A minibinder for an Arm DNA-binding domain, edit by edit

A tryptophan sits on a strand of our target, with a histidine nearby and a mix of greasy and charged side chains around it. The target is an Arm DNA-binding domain-containing protein from Steroidobacter sp., possibly just one domain of it. All the complexes here are computer models, so the structures and binding outcomes are predictions, not measurements.

Here is the target: MPLTNIQVEKAKPRDKHWKLFDEKGLYLLVSKDGHKWWRLKYRFGGRSDGKPGKAEKVLALGVFPEVSLKRAREKRDEARRLLADHIDPST

And here is the starting minibinder, 79 residues long: QSLEEVVQNLLEAALEKGEIDPAWVRRELERARGRYSEEEILRIVDYYYDKYKERFKKKGNREILQRILQIVFNFFLGQ

Backbone model:
């Protein structure tokens, strides 16, 4: 279920960091200090441990409110276009 | 050398220069290479964001602070 701006604005810190999920790998990480970090979880490349399958990676996209929900979604979509072209968006 | 020391030195240099070189940032982060949990990286990034945000804002360089901390995240957690 996609996030709303109100959910992002009203998210409060907890005893441990916690996550609010949008769609297509985008989530907001709410830190114990109350900072709200946009992240994209994605898969790319080989695993560093040598096991089969792609590595799971996380891309930092910025901090709310300086990066709005709308802008974070735009950055996610840009990264996903690079992934579709087999380009790691973290490079 | 601790990750905290490396990150602080990066941020002080960035305040001085008013710019960053991502390749140089990554080379400096090699000085603190090690295994860190997501929680450890988040704690460091949270702390230095809070500590430096007003100084970077005052210089008109907020994006530089965010970019350095994004590189820190991606360097250690983007395996």

The binder faces the target with its third and fourth helices, and the tryptophan is the target's W37. Every edit is to the binder, and each variant is built on the best design so far, the current lead.

We begin with D46->Y. This helix 3 aspartate hydrogen-bonds to the target's S31, H35 and W37, close to its like-charged D33. Judged against the current lead, the variant's predicted hold is far looser. No reliable pose emerges. Probably the large ring cannot fit where a compact carboxylate meets its partners.

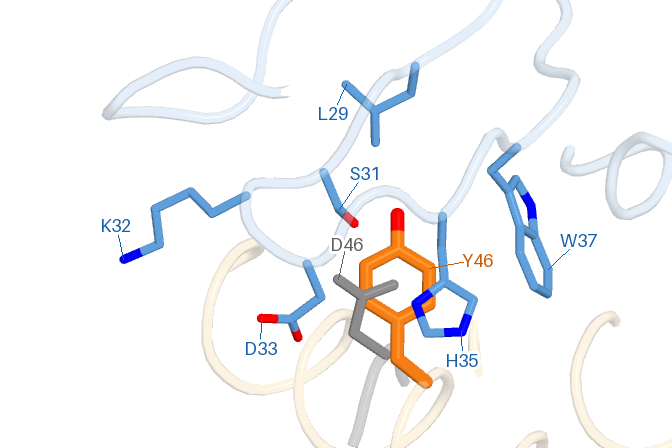
D46->Y beside the target's S31, D33, H35 and W37, with the old side chain gray, the new one orange and target residues blue. Each close-up shows one of several predicted models, with close polar atoms joined by dashes; the description keeps to bonds found in a majority of the models.

Next is E38->D, in helix 3, where the glutamate rests against the target's R39 and forms a salt bridge with it. If this edit goes ahead, the current lead is expected to be far outperformed, so we keep it. The salt bridge survives, while binder L69 now reaches target W37 and binder N74 shifts its packing from target L59 to A60. The shorter acid may let the helices settle differently, though the contacts hardly explain so large a gain.

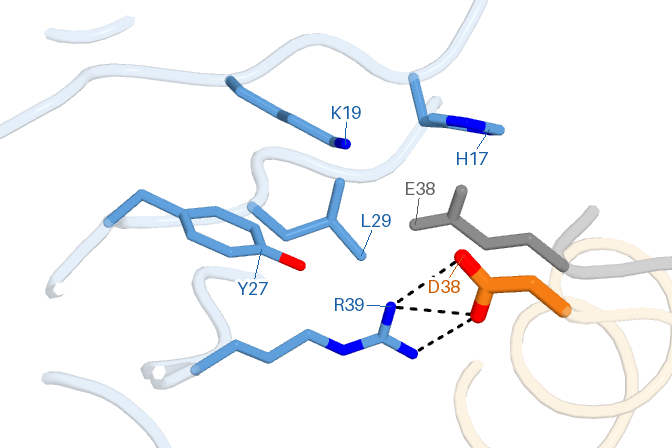
E38->D with the target's H17, L29 and R39.

In helix 4, Q70->E changes a glutamine lying against the target's A60 and L61. With it, the binder is predicted to hold the target more firmly, and the edit stays. The glutamate still touches L61 and adds a salt bridge to target K75. The likely benefit is a complementary charge on a side chain of nearly the same shape.

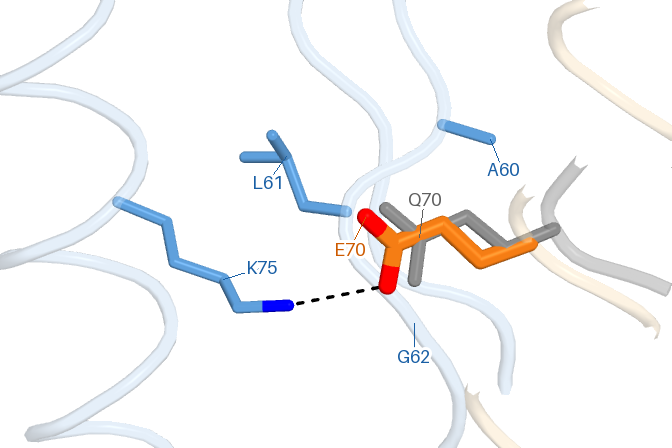
Q70->E with the target's A60, L61 and K75.

D46->T returns to the aspartate bonded to the target's S31, H35 and W37. When it is introduced, the modelled complex is much weaker. Threonine touches H35 but makes none of those hydrogen bonds. Apparently being small and polar is not enough, and the carboxylate's reach and accepting oxygens matter.

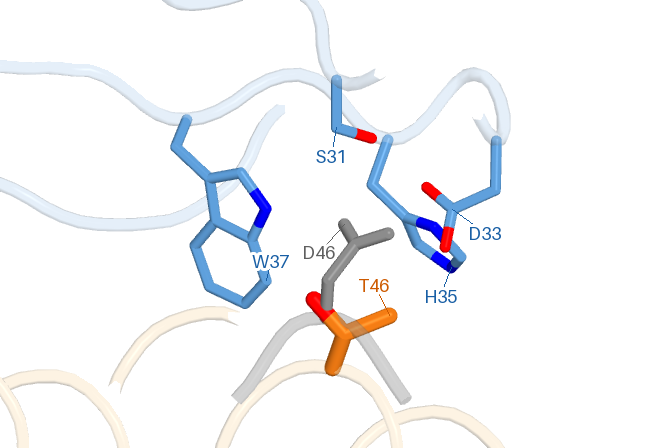
D46->T with the target's S31, D33, H35 and W37.

E39->T alters a helix 3 glutamate that by now only grazes the target's H17. Against the current lead, the computed hold is looser. Threonine grazes H17 too, so the contacts offer no explanation.

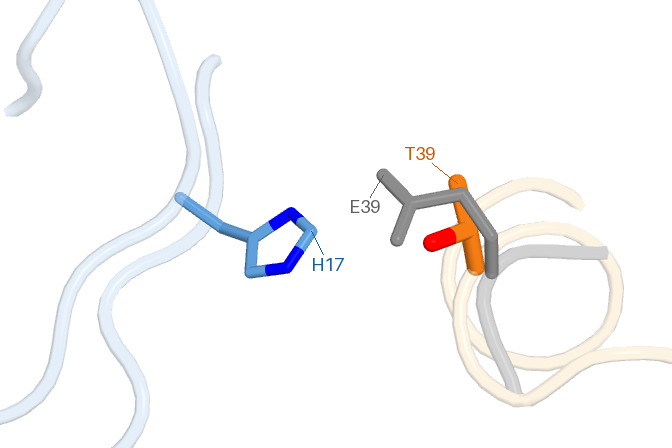
E39->T beside the target's H17.

Now take D46->T together with D50->H. Both helix 3 aspartates hydrogen-bond to the target's H35, and D46 also to S31 and W37. If the pair goes ahead, the current lead is predicted to remain much the better binder. The model finds no dependable placement. Since D46->T is costly alone, we learn little about the histidine.

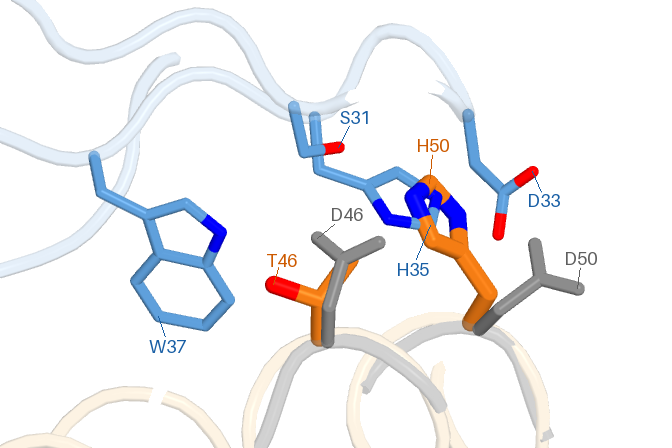
D46->T and D50->H, laid onto the earlier design's pose, with the target's S31, H35 and W37.

Another variant combines L42->Y, E70->Y and F73->L. In helix 3, L42 touches the target's H17 and L29; in helix 4, E70 pairs with target K75 and F73 lies against target W37 and A60. With these edits, the binder is expected to hold far less firmly, and its pose is uncertain. Added bulk and the removal of the charge facing K75 are plausible causes, but we cannot separate the edits.

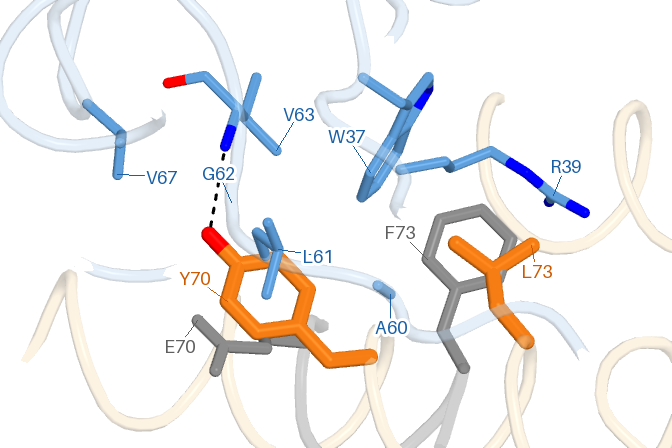
E70->Y and F73->L with the target's W37, A60 and L61.

Then come L42->P, Q66->K and L69->V. L42 touches the target's H17 and L29, while in helix 4 Q66 lies along the target loop at G62, V63, E66 and V67, and L69 meets target W37. When these are introduced, the predicted complex is much weaker, with no convincing pose. Proline within a helix is a natural suspect, although the other edits may contribute.

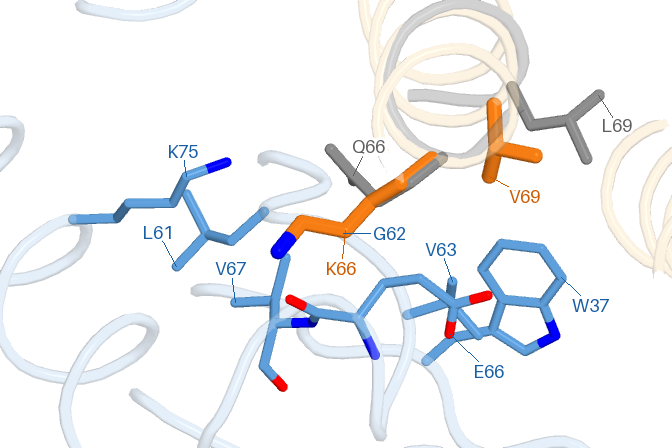
Q66->K and L69->V, laid onto the earlier design's pose, with the target's W37, V63, E66 and V67.

Consider F73->L with G78->N. The phenylalanine contacts the target's W37 and A60, and the glycine, in the loop after helix 4, has no lasting contact. Judged against the current lead, this variant's predicted hold is firmer, and both edits carry forward. Leucine keeps the ring's partners, the asparagine rests on target K57, and binder L42 gains contact with W37. A snugger fit, the added loop contact, or both could be responsible.

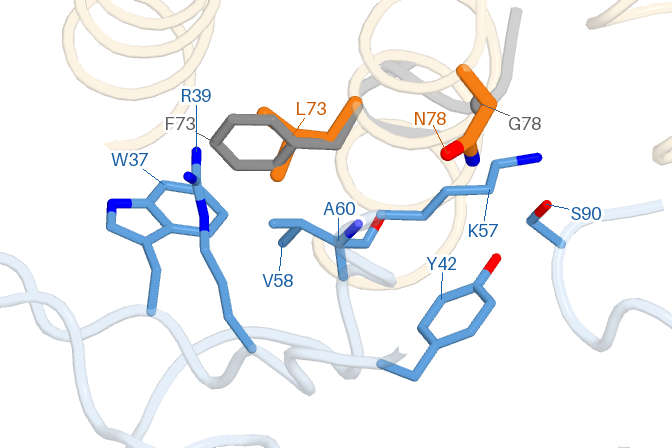
F73->L and G78->N with the target's W37, K57 and A60.

Q66->T and E70->R change the glutamine along the target's G62 to V67 loop and the glutamate paired with target K75. If they go ahead, the current lead is expected to stay the better binder. Threonine hydrogen-bonds to target E66 but loses G62 and V67, and binder Y49 lets go of E66. Arginine touches target A60 and L61, without the salt bridge. Reversing the charge near K75 probably hurts, though reduced loop coverage may as well.

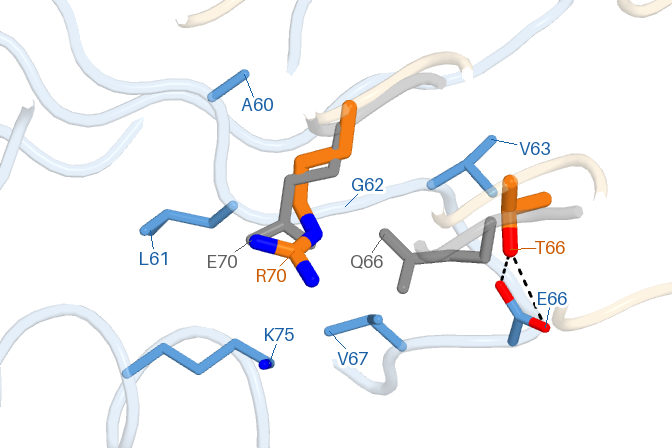
Q66->T and E70->R with the target's V63, E66, V67 and K75.

Next we have V45->A, K53->R and E63->Q. In helix 3, V45 touches the target's W37 and K53 brushes its H35; E63, in helix 4, has no regular partner. With these edits, the binder is predicted to hold more firmly, so all are retained. Alanine still meets W37, arginine makes no persistent contact, and glutamine lies against target E66 and hydrogen-bonds to its backbone. Binder D46 loses its hydrogen bond to H35. Swapping an acid for an amide near E66 may help, but no edit is tested alone.

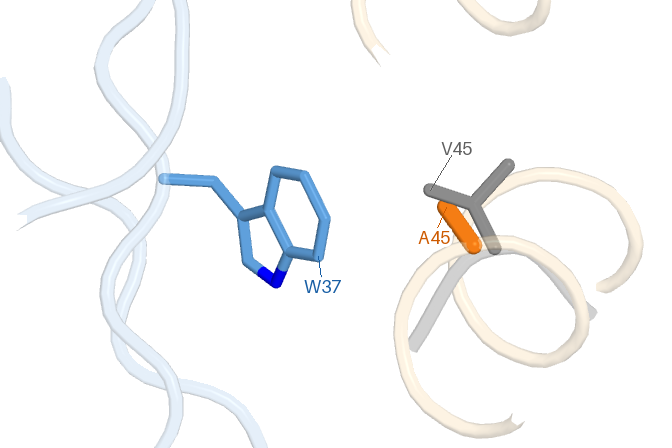
V45->A beside the target's W37.

N74->S shortens a helix 4 asparagine that touches the target's A60 and hydrogen-bonds to its backbone. When it is introduced, the computed complex is far weaker. No trustworthy pose is found, perhaps because serine is too short to reach that strand's backbone.

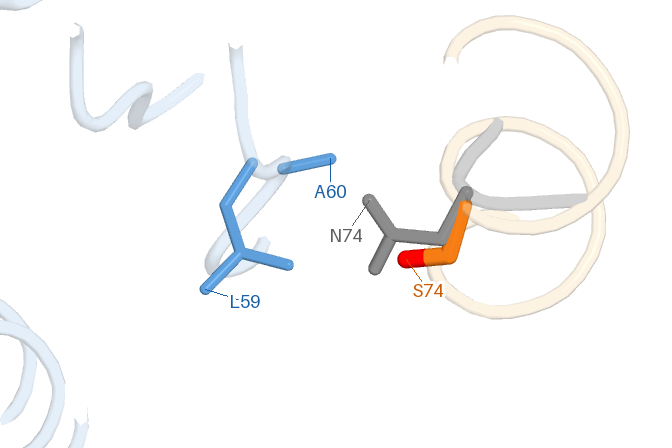
N74->S, laid onto the earlier design's pose, with the target's L59 and A60.

D50->S replaces an aspartate that leans on the target's H35 and hydrogen-bonds to it. Compared with the current lead, the predicted hold is neither clearly firmer nor looser, and the lead stands. Serine only skims H35, which suggests this hydrogen bond contributes little.

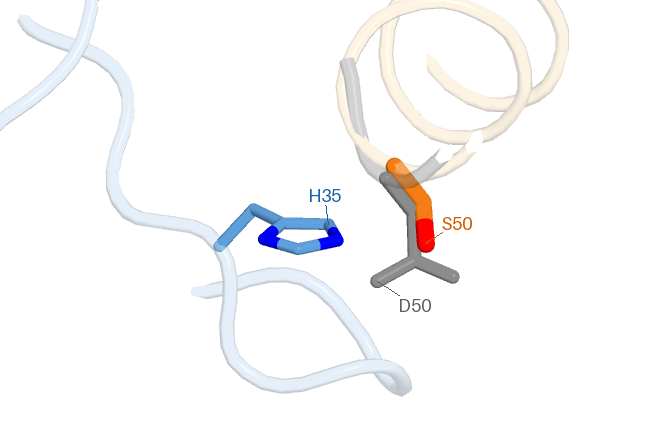
D50->S beside the target's H35.

With D46->L we revisit the aspartate that now bonds to the target's S31 and W37 and touches H35. If this goes ahead, the current lead is predicted to be by far the better binder. Leucine contacts H35 and W37 but cannot hydrogen-bond, and binder L42 and A45 come away from W37. Like the tyrosine and threonine results, this suggests the position needs the aspartate's polar geometry.

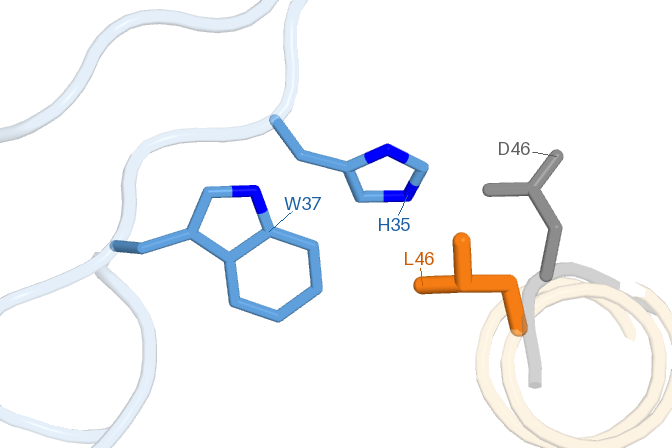
D46->L with the target's H35 and W37, the old binder laid onto the new pose.

D46->L also appears alongside R62->I and L73->Q. Besides the aspartate's bonds to target S31 and W37, this involves helix 4, where R62 touches target E66 and L73 touches target W37 and A60. With these edits, the modelled binder holds much less firmly. The new helix 4 residues keep those neighbours, and binder R53 and K57 form salt bridges with target E66. But the hydrogen bonds at position 46 are gone, and that edit alone could account for the loss.

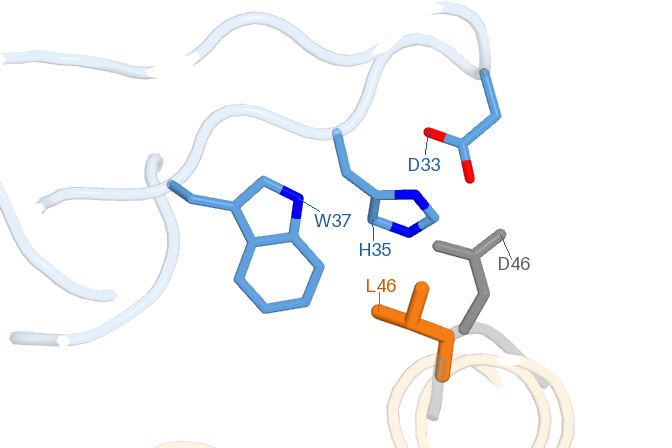
D46->L with the target's D33, H35 and W37, the old binder laid onto the new pose.

L77->I changes a helix 4 leucine in glancing contact with the target's R39, V58 and A60. When it is introduced, the predicted complex is essentially no different, so the edit is not adopted. Isoleucine settles against V58, while binder Q66 loses touch with target V63. This edge position seems to accept either shape.

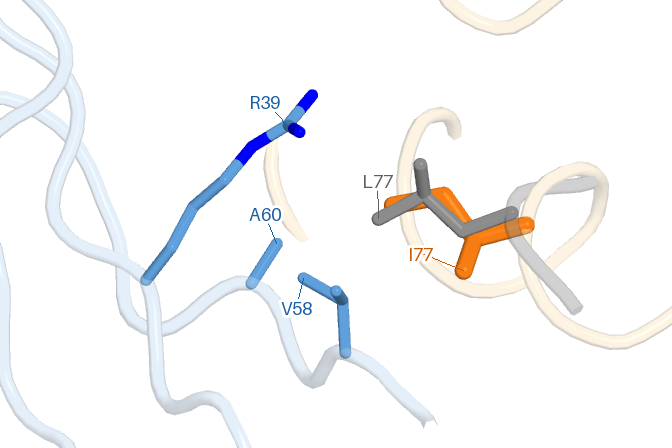
L77->I with the target's R39, V58 and A60.

Now consider L42->I, L69->Y and E70->Q. Both leucines touch the target's W37, L42 also meets its L29, and E70 pairs with its K75. Judged against the current lead, the expected hold is far looser, and the pose is unresolved. We have seen glutamine do less well at position 70, and crowding around W37 may add to the cost.

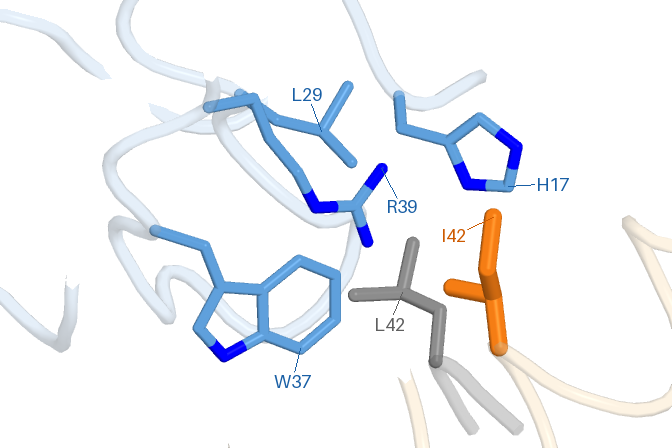
L42->I with the target's H17, L29, W37 and R39.

R62->N, L69->Y and N74->F all fall in helix 4, where the old residues meet the target's E66, W37 and A60, respectively. If they go ahead, the current lead is predicted to remain much the stronger binder. The variant has no credible pose. Phenylalanine cannot supply the asparagine's hydrogen bond, and either new ring might crowd the interface, but the blame cannot be assigned.

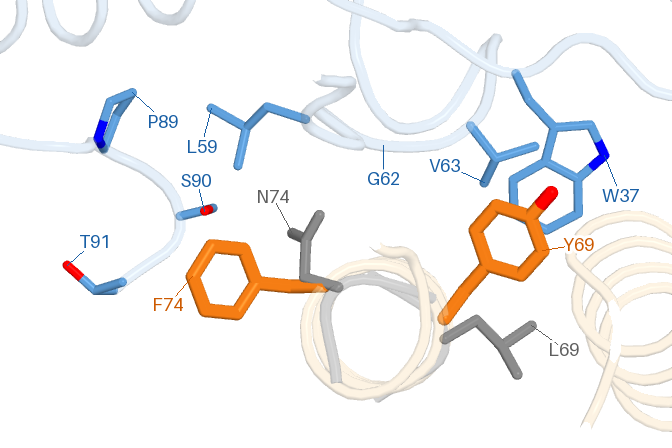
N74->F and L69->Y, laid onto the earlier design's pose, with the target's W37, L59 and V63.

Y49->P replaces a helix 3 tyrosine that touches the target's H35, W37 and V63 and hydrogen-bonds to its E66. With it, the binder is predicted to hold far less firmly, and no clear pose appears. Proline removes the ring and probably distorts the helix too.

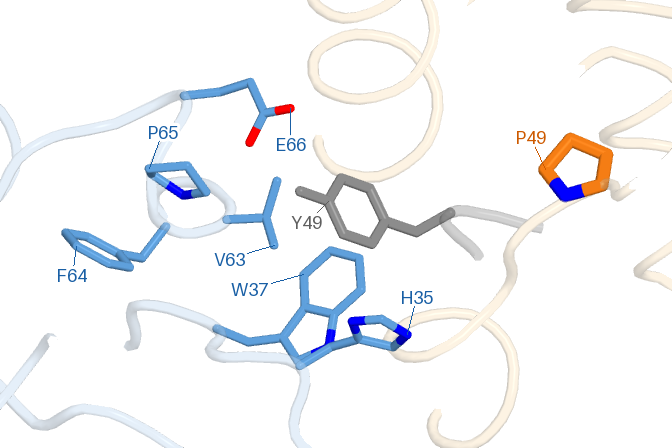
Y49->P, laid onto the earlier design's pose, with the target's H35, W37, V63 and E66.

The best design overall carries E38->D, V45->A, K53->R, E63->Q, Q70->E, F73->L and G78->N. It is predicted to bind far better than the start, with a confidently modelled interface.

Its sequence is: QSLEEVVQNLLEAALEKGEIDPAWVRRELERARGRYSDEEILRIADYYYDKYRERFKKKGNRQILQRILEIVLNFFLNQ

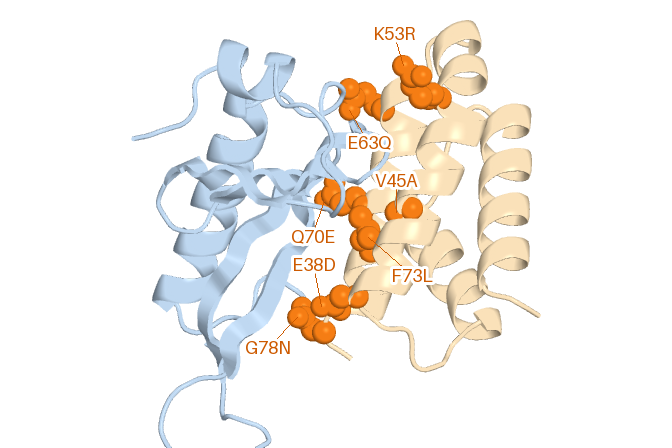
The whole final complex, with the target pale blue, the binder pale orange and the side chains that differ from the start as orange spheres.

So what does this target want? The predictions favor surrounding its W37 with modest nonpolar side chains, the binder's L42, A45, L69 and L73, plus the ring of Y49. They favor aspartate at binder position 46, bonding to target S31 and W37, asparagine at 74 for the backbone of target A60, and glutamate at 70 opposite target K75. The shorter acid is preferred at 38, although it makes no steady contact in the final model. Amides at binder positions 63, 66 and 78 suit the edges, though none is tested alone, and positions 50 and 77 tolerate the changes tried.

The predictions argue against replacing the binder's D46, N74 or E39 and, less cleanly, against prolines in helix 3, new bulky rings beside the target's W37, and a positive charge facing its K75.